Biochemist: What chemical problem does this site pose?

Structural biologist: It presents several tryptophans set among lysines and arginines. A binder has to cover broad aromatic surface and also answer positive charge, and a side chain suited to one job often fails at the other.

Biochemist: The target is the signal recognition particle 19 kDa protein from a Thermoplasmatales archaeon, or one domain of it. The binder is a nanobody of 121 residues. Both are numbered sequentially along the chains shown.

Target: MREEQRYVLWPVYFDRRATRKQGRRVAREQAVPNPRTDEVLRAARKAGLEAEKQEKAAYPGRWWQREGRILVETEQSKTDIIHAVAQHLAKSRES

Starting nanobody: QVQLVESGGGLVQAGGSLRLSCAASGYLDDFFSVGWFRQAPGKEREGVAAMRTFSDDTLYADSVKGRFTISRDKGKNTVYLQMDSLKPEDTATYYCAASRIDGNDELKVHWGQGTQVTVSS

Predicted structure:
């Protein structure tokens, strides 16, 4: 059984406008334009993940990322949770 | 490996203008943000202006809004800071910076060597 890990998810991981070198971590077809941190948080929670928003003041380099980032605690791999969050984020945009 | 080189600093009277340039040795489009920081003697380095490399999003410190404009020339791999209505309080070493998220998912910032801006009253 895998131990619980704490991962950081940056909104740019899911940003269709960004290249992978710029920070995207999913295929463009699985990404959305201009993902907001609150959207990513909701998608993570809908994917069944224990997630919280880390405000910009609580992490290094906060000036560059105004909307914060997401901390996720999970027994799943980082790759699996990134794809799960992307799926729910895309679904939220379809309504 | 990116190297950033600033130019355009100097001595200018209050109310005057300067344009800073930052030439990059690597492709700035490989970073998700580029921008300018400054540091006055005895103070911490602070953000001045930043922009995304893939959108029109910009960010300015409140103290410079309306007076400073960040821009870039994608063809020349260069970032600019147009500084108008300069005040003595703008006196500082100005640093070009570019950021990316590294393989450990941490925000990493690459810094230039800095260029001095001195605004006389």
């Amino acid at each position: 059984m895998r131990e619980e890990q704490r991962y950081v998810l940056w909104p740019v991981y899911f940003d269709r406008r960004a290249t992978r070198k710029q920070g995207r971590r999913v295929a463009r077809e699985q990404a959305v334009p201009n993902p907001r941190t609150d959207e990513v948080l909701r998608a993570a929670r809908k994917a069944g993940l224990e997630a919280e928003k880390q405000e910009k003041a609580a992490y290094p380099g906060r000036w560059w990322q105004r909307e914060g980032r997401i901390l996720v605690e999970t027994e799943q791999s980082k790759t699996d949770i990134i794809h799960a969050v992307a799926q729910h984020l895309a679904k939220s945009r379809e309504s | 490996q990116v190297q950033l080189v600033e130019s355009g600093g100097g001595l200018v009277q209050a109310g005057g203008s300067l344009r800073l340039s930052c030439a990059a040795s690597g492709y700035l489009d490989d970073f998700f943000s580029v921008g300018w920081f400054r540091q006055a003697p005895g103070k911490e380095r602070e953000g001045v202006a930043a922009m995304r490399t893939f959108s029109d999003d910009t960010l300015y410190a409140d103290s410079v809004k309306g007076r400073f404009t960040i821009s870039r020339d994608k063809g020349k791999n260069t970032v600019y800071l147009q500084m108008d209505s300069l005040k003595p309080e703008d006196t500082a070493t100005y640093y070009c910076a570019a950021s990316r998220i590294d393989g450990n998912d941490e925000l990493k910032v690459h810094w230039g060597q800095g260029t001095q801006v001195t605004v006389s009253s």

Structural biologist: Nothing here was tested at the bench: the structures and the effects on binding all come from computation. In the starting model, the binder's F37, A50 and CDR3 lie against the target's W63 and W64, F54 in CDR2 covers V12, R17, A18 and Q22, and D105 in CDR3 forms a salt bridge with K78. This is our first reference, and each edit is judged against the reference of the moment.

Biochemist: Any binding penalty from I101V, in CDR3?

Structural biologist: Yes, a predicted penalty. I101 rests against the target's W10, and V101 still does. Valine is one carbon shorter, so it probably covers less of the indole. The reference keeps I101.

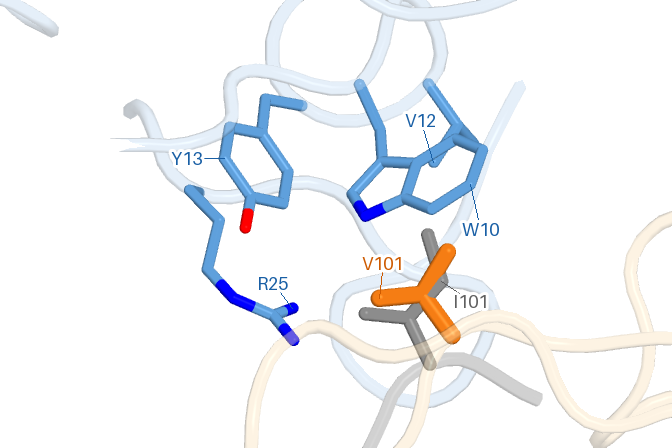
Close-up of I101V, with the old side chain in gray, the new one in orange and target residues W10, V12, Y13 and R25 in blue. Here and below, any dashes link polar atoms that lie close in one sampled model; a bond that most other predictions lack is treated as absent in the text.

Biochemist: Does pairing F54Q in CDR2 with I101M in CDR3 reduce binding to the target?

Structural biologist: Yes, the model has it reducing binding by a wide margin. F54 covers V12, R17, A18 and Q22, while I101 touches W10. The variant has no placement reliable enough to read new contacts from. Glutamine gives up an aromatic ring for a polar amide, which may hurt, but the two edits can't be separated. Neither is kept.

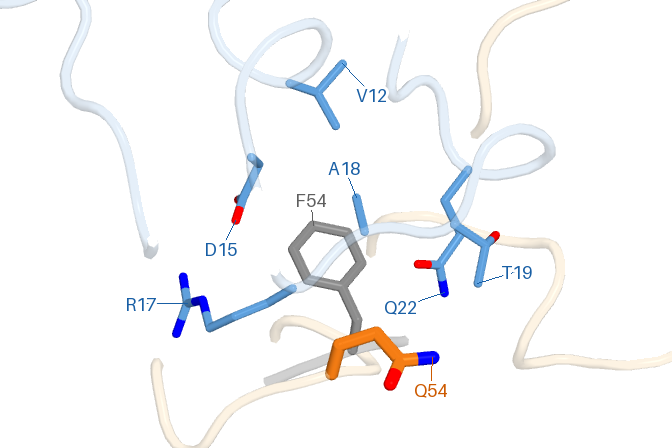
Close-up of F54Q beside target residues V12, D15, R17, A18, T19 and Q22.

Biochemist: I'd be much obliged if you could tell me whether I101S with V109W, both in CDR3, improves the affinity of this binder for the target.

Structural biologist: No, predicted affinity drops sharply. I101 lies on W10 and V109 on W64, but again the model can't place the variant dependably. Serine is small and polar, a poor replacement for isoleucine against an indole, and that may be part of the cost. The share due to V109W is unknown. The reference stands.

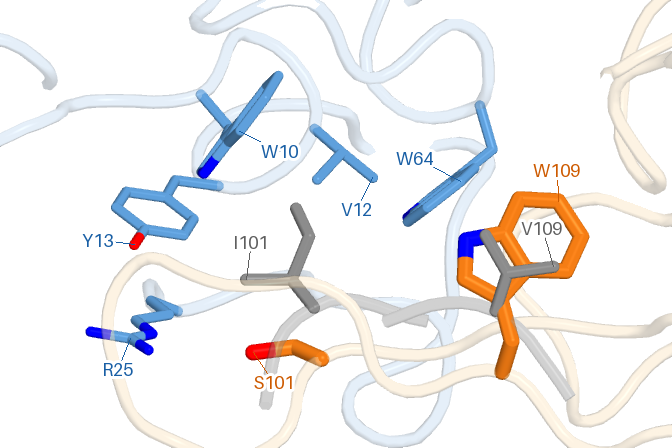
Close-up of V109W and I101S, with target residues W10, V12, Y13, R25 and W64.

Biochemist: Determine whether binding rises after G35S in CDR1 plus S55V in CDR2.

Structural biologist: No, it is predicted to fall. Position 35 stays at the margin of W64 either way. S55 hardly reaches R17, whereas V55 lies against it. Elsewhere L59 gains contact with W64, but A97 loses its own, and R52 loses a hydrogen bond to Q65. That lost bond may explain some of the drop. The edits came as a pair, so neither takes the blame alone, and neither is kept.

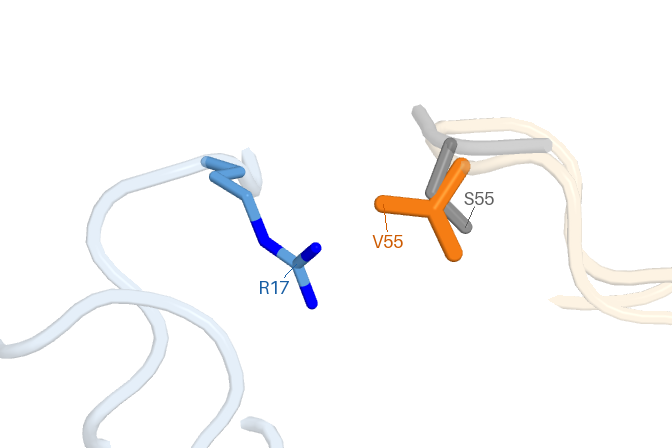
Close-up of S55V next to target residue R17.

Biochemist: Does F31Y in CDR1, together with E106G in CDR3, impair binding of this binder to the target?

Structural biologist: Yes, binding is impaired, by the model's estimate. The contacts don't say why: F31 only grazes Q22, E106 has no lasting contact with the target, and the variant's own placement is too uncertain to interpret. Both original residues stay.

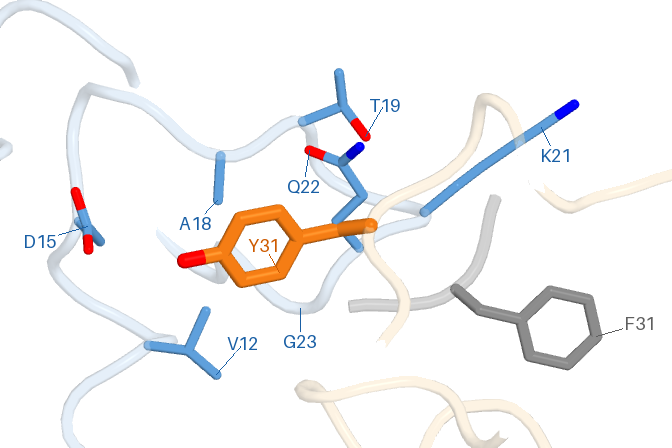
Close-up of F31Y, laid onto the earlier design's pose, near target residues V12, D15, A18, T19, K21, Q22 and G23.

Biochemist: Any binding penalty from F32Y in CDR1 plus V109L in CDR3?

Structural biologist: None; the prediction is a bonus. F32 sits on Q22, while Y32 sits on V12 and Q65 and hydrogen-bonds to Q65. L109 covers W64 just as V109 does, and D105 also comes to touch V8. Tyrosine keeps the ring and adds a polar group, which may help, though the credit can't be divided. Y32 and L109 both enter the reference.

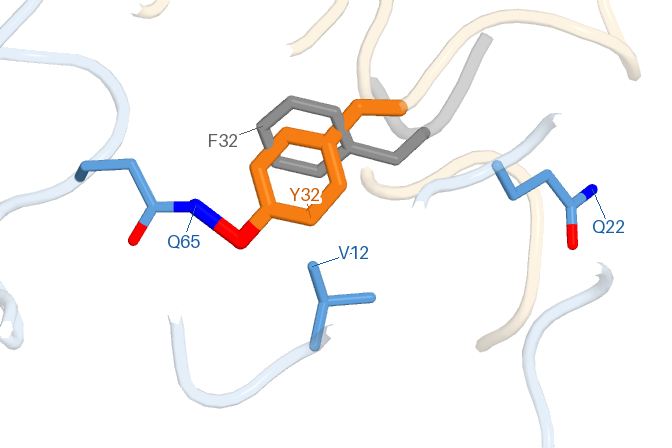
Close-up of F32Y with target residues V12, Q22 and Q65.

Biochemist: Does L59T, in CDR2, reduce binding to the target?

Structural biologist: No, predicted binding holds at about the same level. L59 touches W63, W64 and R66, and the smaller T59 keeps only W63 and R66. The contacts don't show why losing W64 here costs nothing. With no gain, the reference keeps L59.

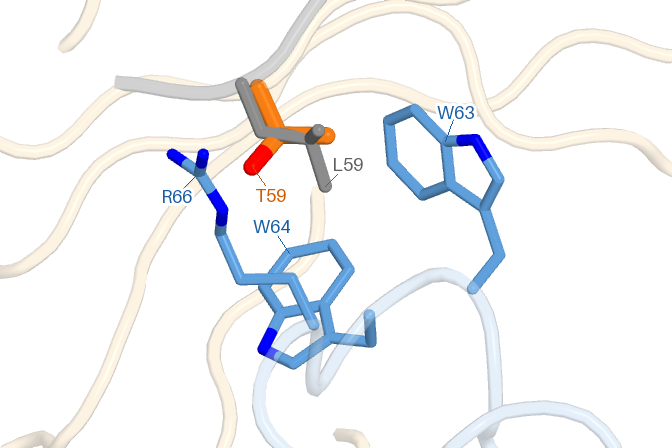
Close-up of L59T with target residues W63, W64 and R66.

Biochemist: I'd be much obliged if you could tell me whether D105M, in CDR3, improves the affinity of this binder for the target.

Structural biologist: No, predicted affinity drops. D105 forms a salt bridge with K78, hydrogen-bonds to Y13, bonds to W10 through its backbone and touches V8. M105 merely lies against Y13 and K78. Methionine has no charge to offer a lysine, which is the likely reason, and a new hydrogen bond from Y32 to E67 doesn't make up for it. D105 stays.

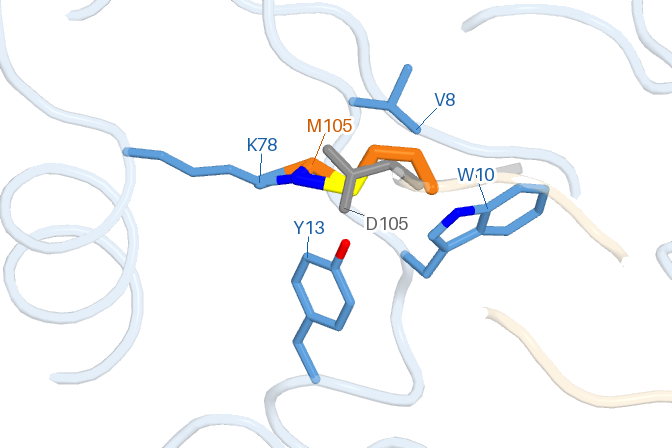
Close-up of D105M with target residues V8, W10, Y13 and K78.

Biochemist: Determine whether binding rises after F54Y in CDR2 with G103D in CDR3.

Structural biologist: Yes, it is predicted to rise. Y54 covers the same V12, R17, A18 and Q22 as F54. G103 had no lasting contact, while D103 hydrogen-bonds to K78 through its backbone. D102 gains a backbone bond to R25 and D105 now touches Y13, though E106 loses a salt bridge with R69. The added hydrogen bonds may account for the gain, but the edits aren't separated. Y54 and D103 join the reference.

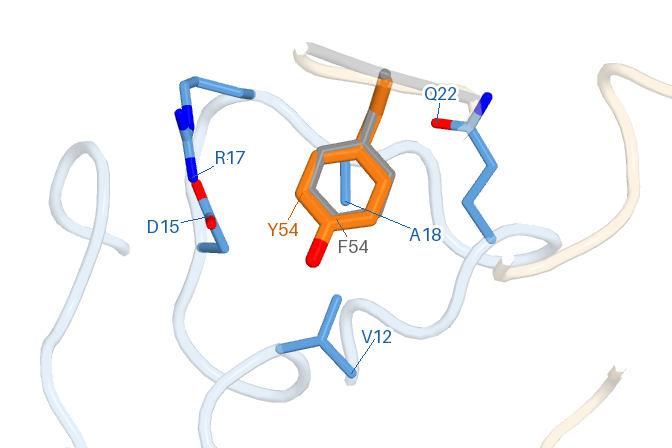
Close-up of F54Y with target residues V12, D15, R17, A18 and Q22.

Biochemist: Does S33G, in CDR1, impair binding of this binder to the target?

Structural biologist: No, the model says it improves binding. That isn't what the contacts suggest: S33 lies against W64 and G33 scarcely meets it, Y32 lets go of Q65, and R52 loses a salt bridge with E67. The listed contacts leave the gain unexplained. As a single edit, though, it earns the credit itself, and G33 is carried forward.

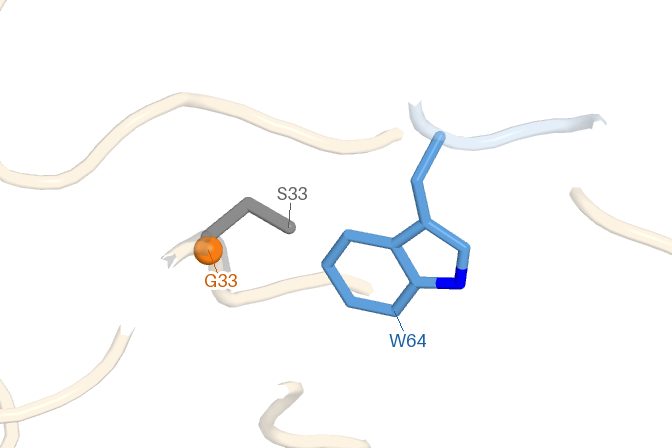
Close-up of S33G beside target residue W64.

Biochemist: Any binding penalty from S99A plus R100Y, neighbours in CDR3?

Structural biologist: None; it's a predicted bonus. S99 and A99 both rest on W64, and position 100 has no lasting contact before or after. Alanine removes a hydroxyl from a spot facing an indole, which may suit it better, but a contribution from Y100 can't be excluded. The reference takes both.

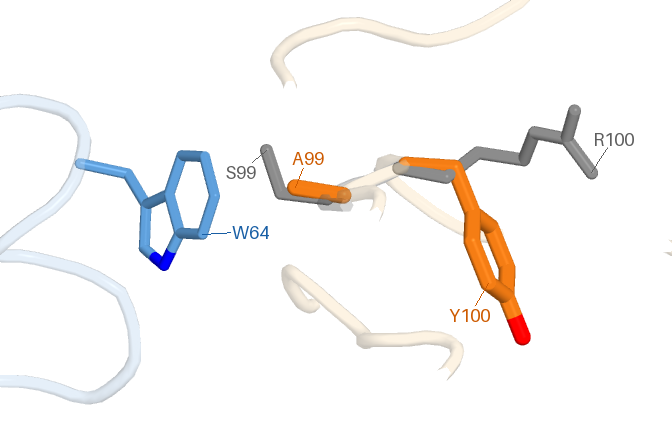
Close-up of S99A and R100Y with target residue W64.

Biochemist: Does Y32F in CDR1, combined with S55E in CDR2, reduce binding to the target?

Structural biologist: Yes, it reduces it, and the predicted loss is large. Y32 lies on V12, while F32 moves to Q22 and W64. E55 forms a salt bridge with R17, and D57 gains one with R66, yet neither rescues the design. R52 loses its hydrogen bond to Q65, a possible part of the cost. Y32 and S55 remain, with the blame undivided.

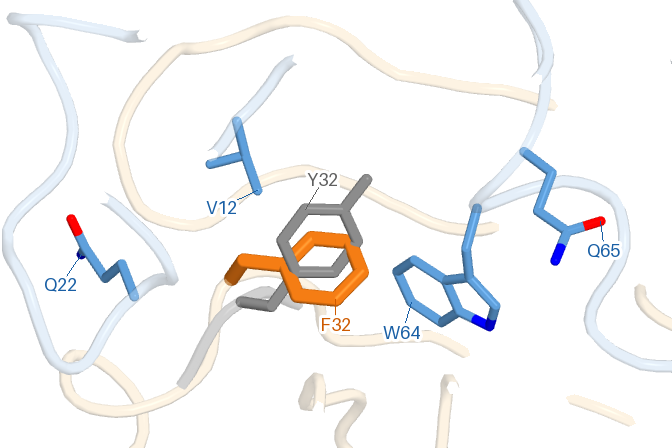
Close-up of Y32F with target residues V12, Q22, W64 and Q65.

Biochemist: I'd be much obliged if you could tell me whether E106D with L107V, in CDR3, improves the affinity of this binder for the target.

Structural biologist: No, predicted affinity drops. L107 touches W10, G61 and W64, and V107 keeps only the two tryptophans. Position 106 has no lasting contact either way, and D105 loses its packing against K78. Valine's smaller side chain probably fills less space, though E106D may contribute. Neither edit is adopted.

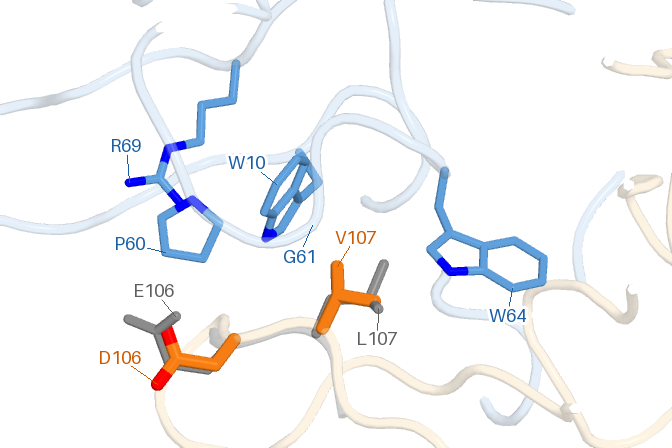
Close-up of L107V and E106D with target residues W10, P60, G61, W64 and R69.

Biochemist: Determine whether binding rises after Y54W in CDR2 plus I101M in CDR3.

Structural biologist: No, it falls, and by a large predicted margin. W54 keeps all of Y54's contacts and adds a hydrogen bond to D15. M101 keeps W10 but loses I101's contact with Y13 and its backbone bond to R25. R52 gives up a hydrogen bond to the backbone of W64 and ends up near R17, a like charge. D103 loses its bond to K78, and D105 leaves V8. Those losses plausibly outweigh the one gain, but the edits can't be judged singly. Y54 and I101 stay.

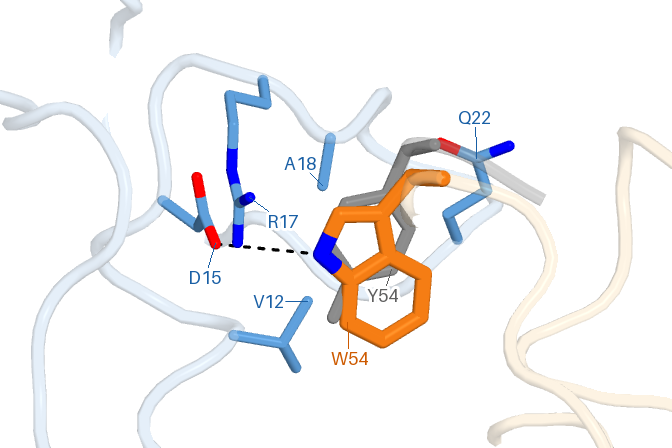
Close-up of Y54W with target residues V12, D15, R17, A18 and Q22.

Biochemist: Does D30L, in CDR1, impair binding of this binder to the target?

Structural biologist: Yes, binding is impaired in the prediction. D30 lies against K21 and forms a salt bridge with it, while L30 keeps only the packing. Losing the negative charge opposite a lysine is the likely reason. D30 stays.

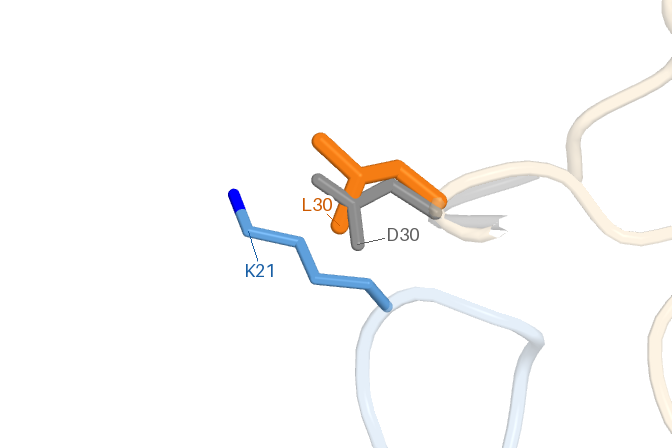
Close-up of D30L with target residue K21.

Biochemist: Any binding penalty from Y32T plus G35N, both in CDR1?

Structural biologist: Yes, a predicted penalty. Y32 lies on V12, whereas T32 hydrogen-bonds to the backbone of Q22. N35 settles on W64, which G35 barely meets, Y54 reaches D15, and L107 gains contact and a backbone bond with R62. Against that, R52 loses its hydrogen bonds to Q65 and to the backbone of W64, and I101 loses its bond to R25. Those lost bonds may tip the balance, with neither edit singled out. The reference is unchanged.

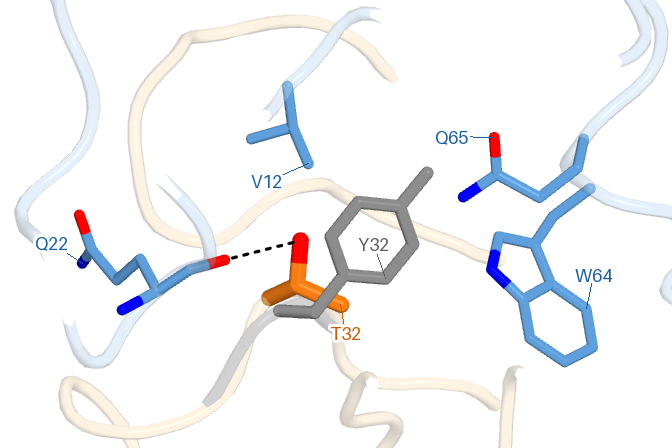
Close-up of Y32T with target residues V12, Q22, W64 and Q65.

Biochemist: Does D30S with Y32W, again in CDR1, reduce binding to the target?

Structural biologist: Yes, the model expects it to. W32 touches V12, W64 and Q65, more than Y32's V12 alone. S30 still lies against K21 but has no charge for a salt bridge, and that probably matters, since D30L alone also fared worse. The effect of Y32W itself stays open. Both original residues remain.

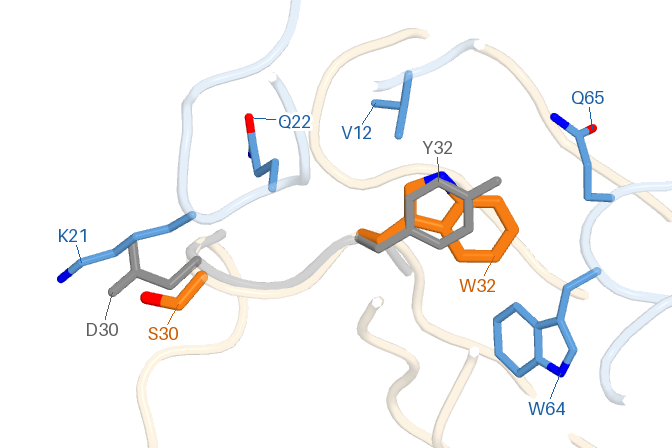
Close-up of Y32W and D30S with target residues V12, K21, Q22, W64 and Q65.

Biochemist: I'd be much obliged if you could tell me whether A99M, in CDR3, improves the affinity of this binder for the target.

Structural biologist: No, predicted affinity drops. Both A99 and M99 rest on W64, so the contact survives. Methionine is much bulkier, and there may be little room for it. A99 stays.

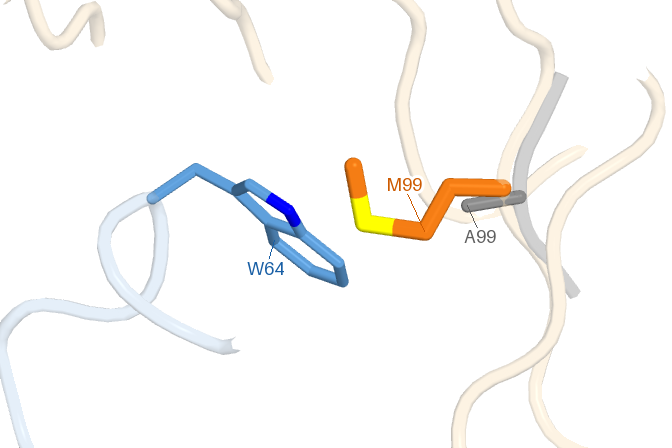
Close-up of A99M with target residue W64.

Biochemist: Determine whether binding rises after K108E, in CDR3.

Structural biologist: No, it is predicted to fall. Neither K108 nor E108 has a lasting contact with the target. The only listed change is that D105 no longer packs against K78, which is thin evidence for a cause. K108 stays.

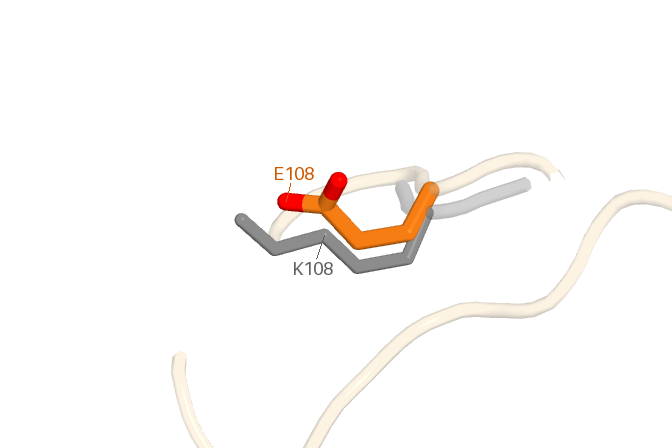
Close-up of K108E, where no target residue is close enough to be drawn.

Biochemist: So which design is best overall?

Structural biologist: The one carrying F32Y, S33G, F54Y, S99A, R100Y, G103D and V109L. It is predicted to bind far better than the start, and its modelled interface is confident.

Best design: QVQLVESGGGLVQAGGSLRLSCAASGYLDDFYGVGWFRQAPGKEREGVAAMRTYSDDTLYADSVKGRFTISRDKGKNTVYLQMDSLKPEDTATYYCAAAYIDDNDELKLHWGQGTQVTVSS

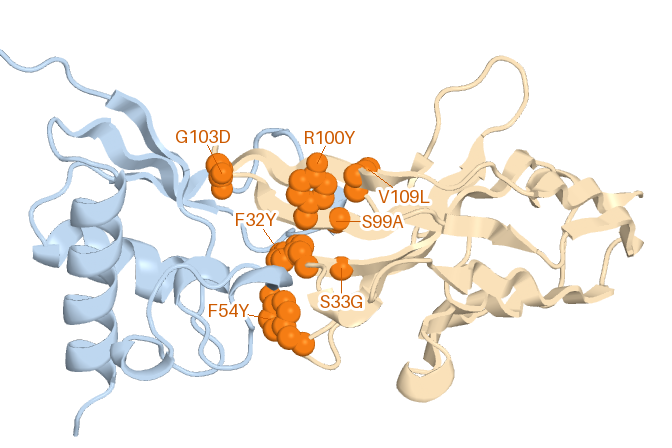
The whole final complex, with the target in pale blue, the binder in pale orange and the side chains that differ from the start as orange spheres.

Biochemist: What does this target want from a binder?

Structural biologist: The predictions favor acids opposite the lysines: D105 facing K78 and D30 facing K21. Each did worse when replaced alone by an uncharged residue. Against the tryptophans they favor fitted, greasy side chains. I101 on W10 beats valine, and L107 probably beats its shorter relative too, though that edit had a partner. L109 on W64 arrived in a pair, so its own value is uncertain.

Small residues look best at two spots near W64. Glycine at 33 is favored on its own evidence. At 99, methionine alone did worse than alanine, while alanine's edge over serine came alongside R100Y. Tyrosine is the best residue seen at 32 and 54, but every edit there had a partner, so that preference is provisional. R52 was never edited, yet several weaker designs lost its hydrogen bonds to Q65 or W64, so those seem worth protecting.

Avoid removing the acids, trimming I101 or putting bulk at 99. Don't count on extra contacts alone, because several designs gained some and still ranked lower. Position 59 tolerates threonine, and the contacts leave K108 unexplained.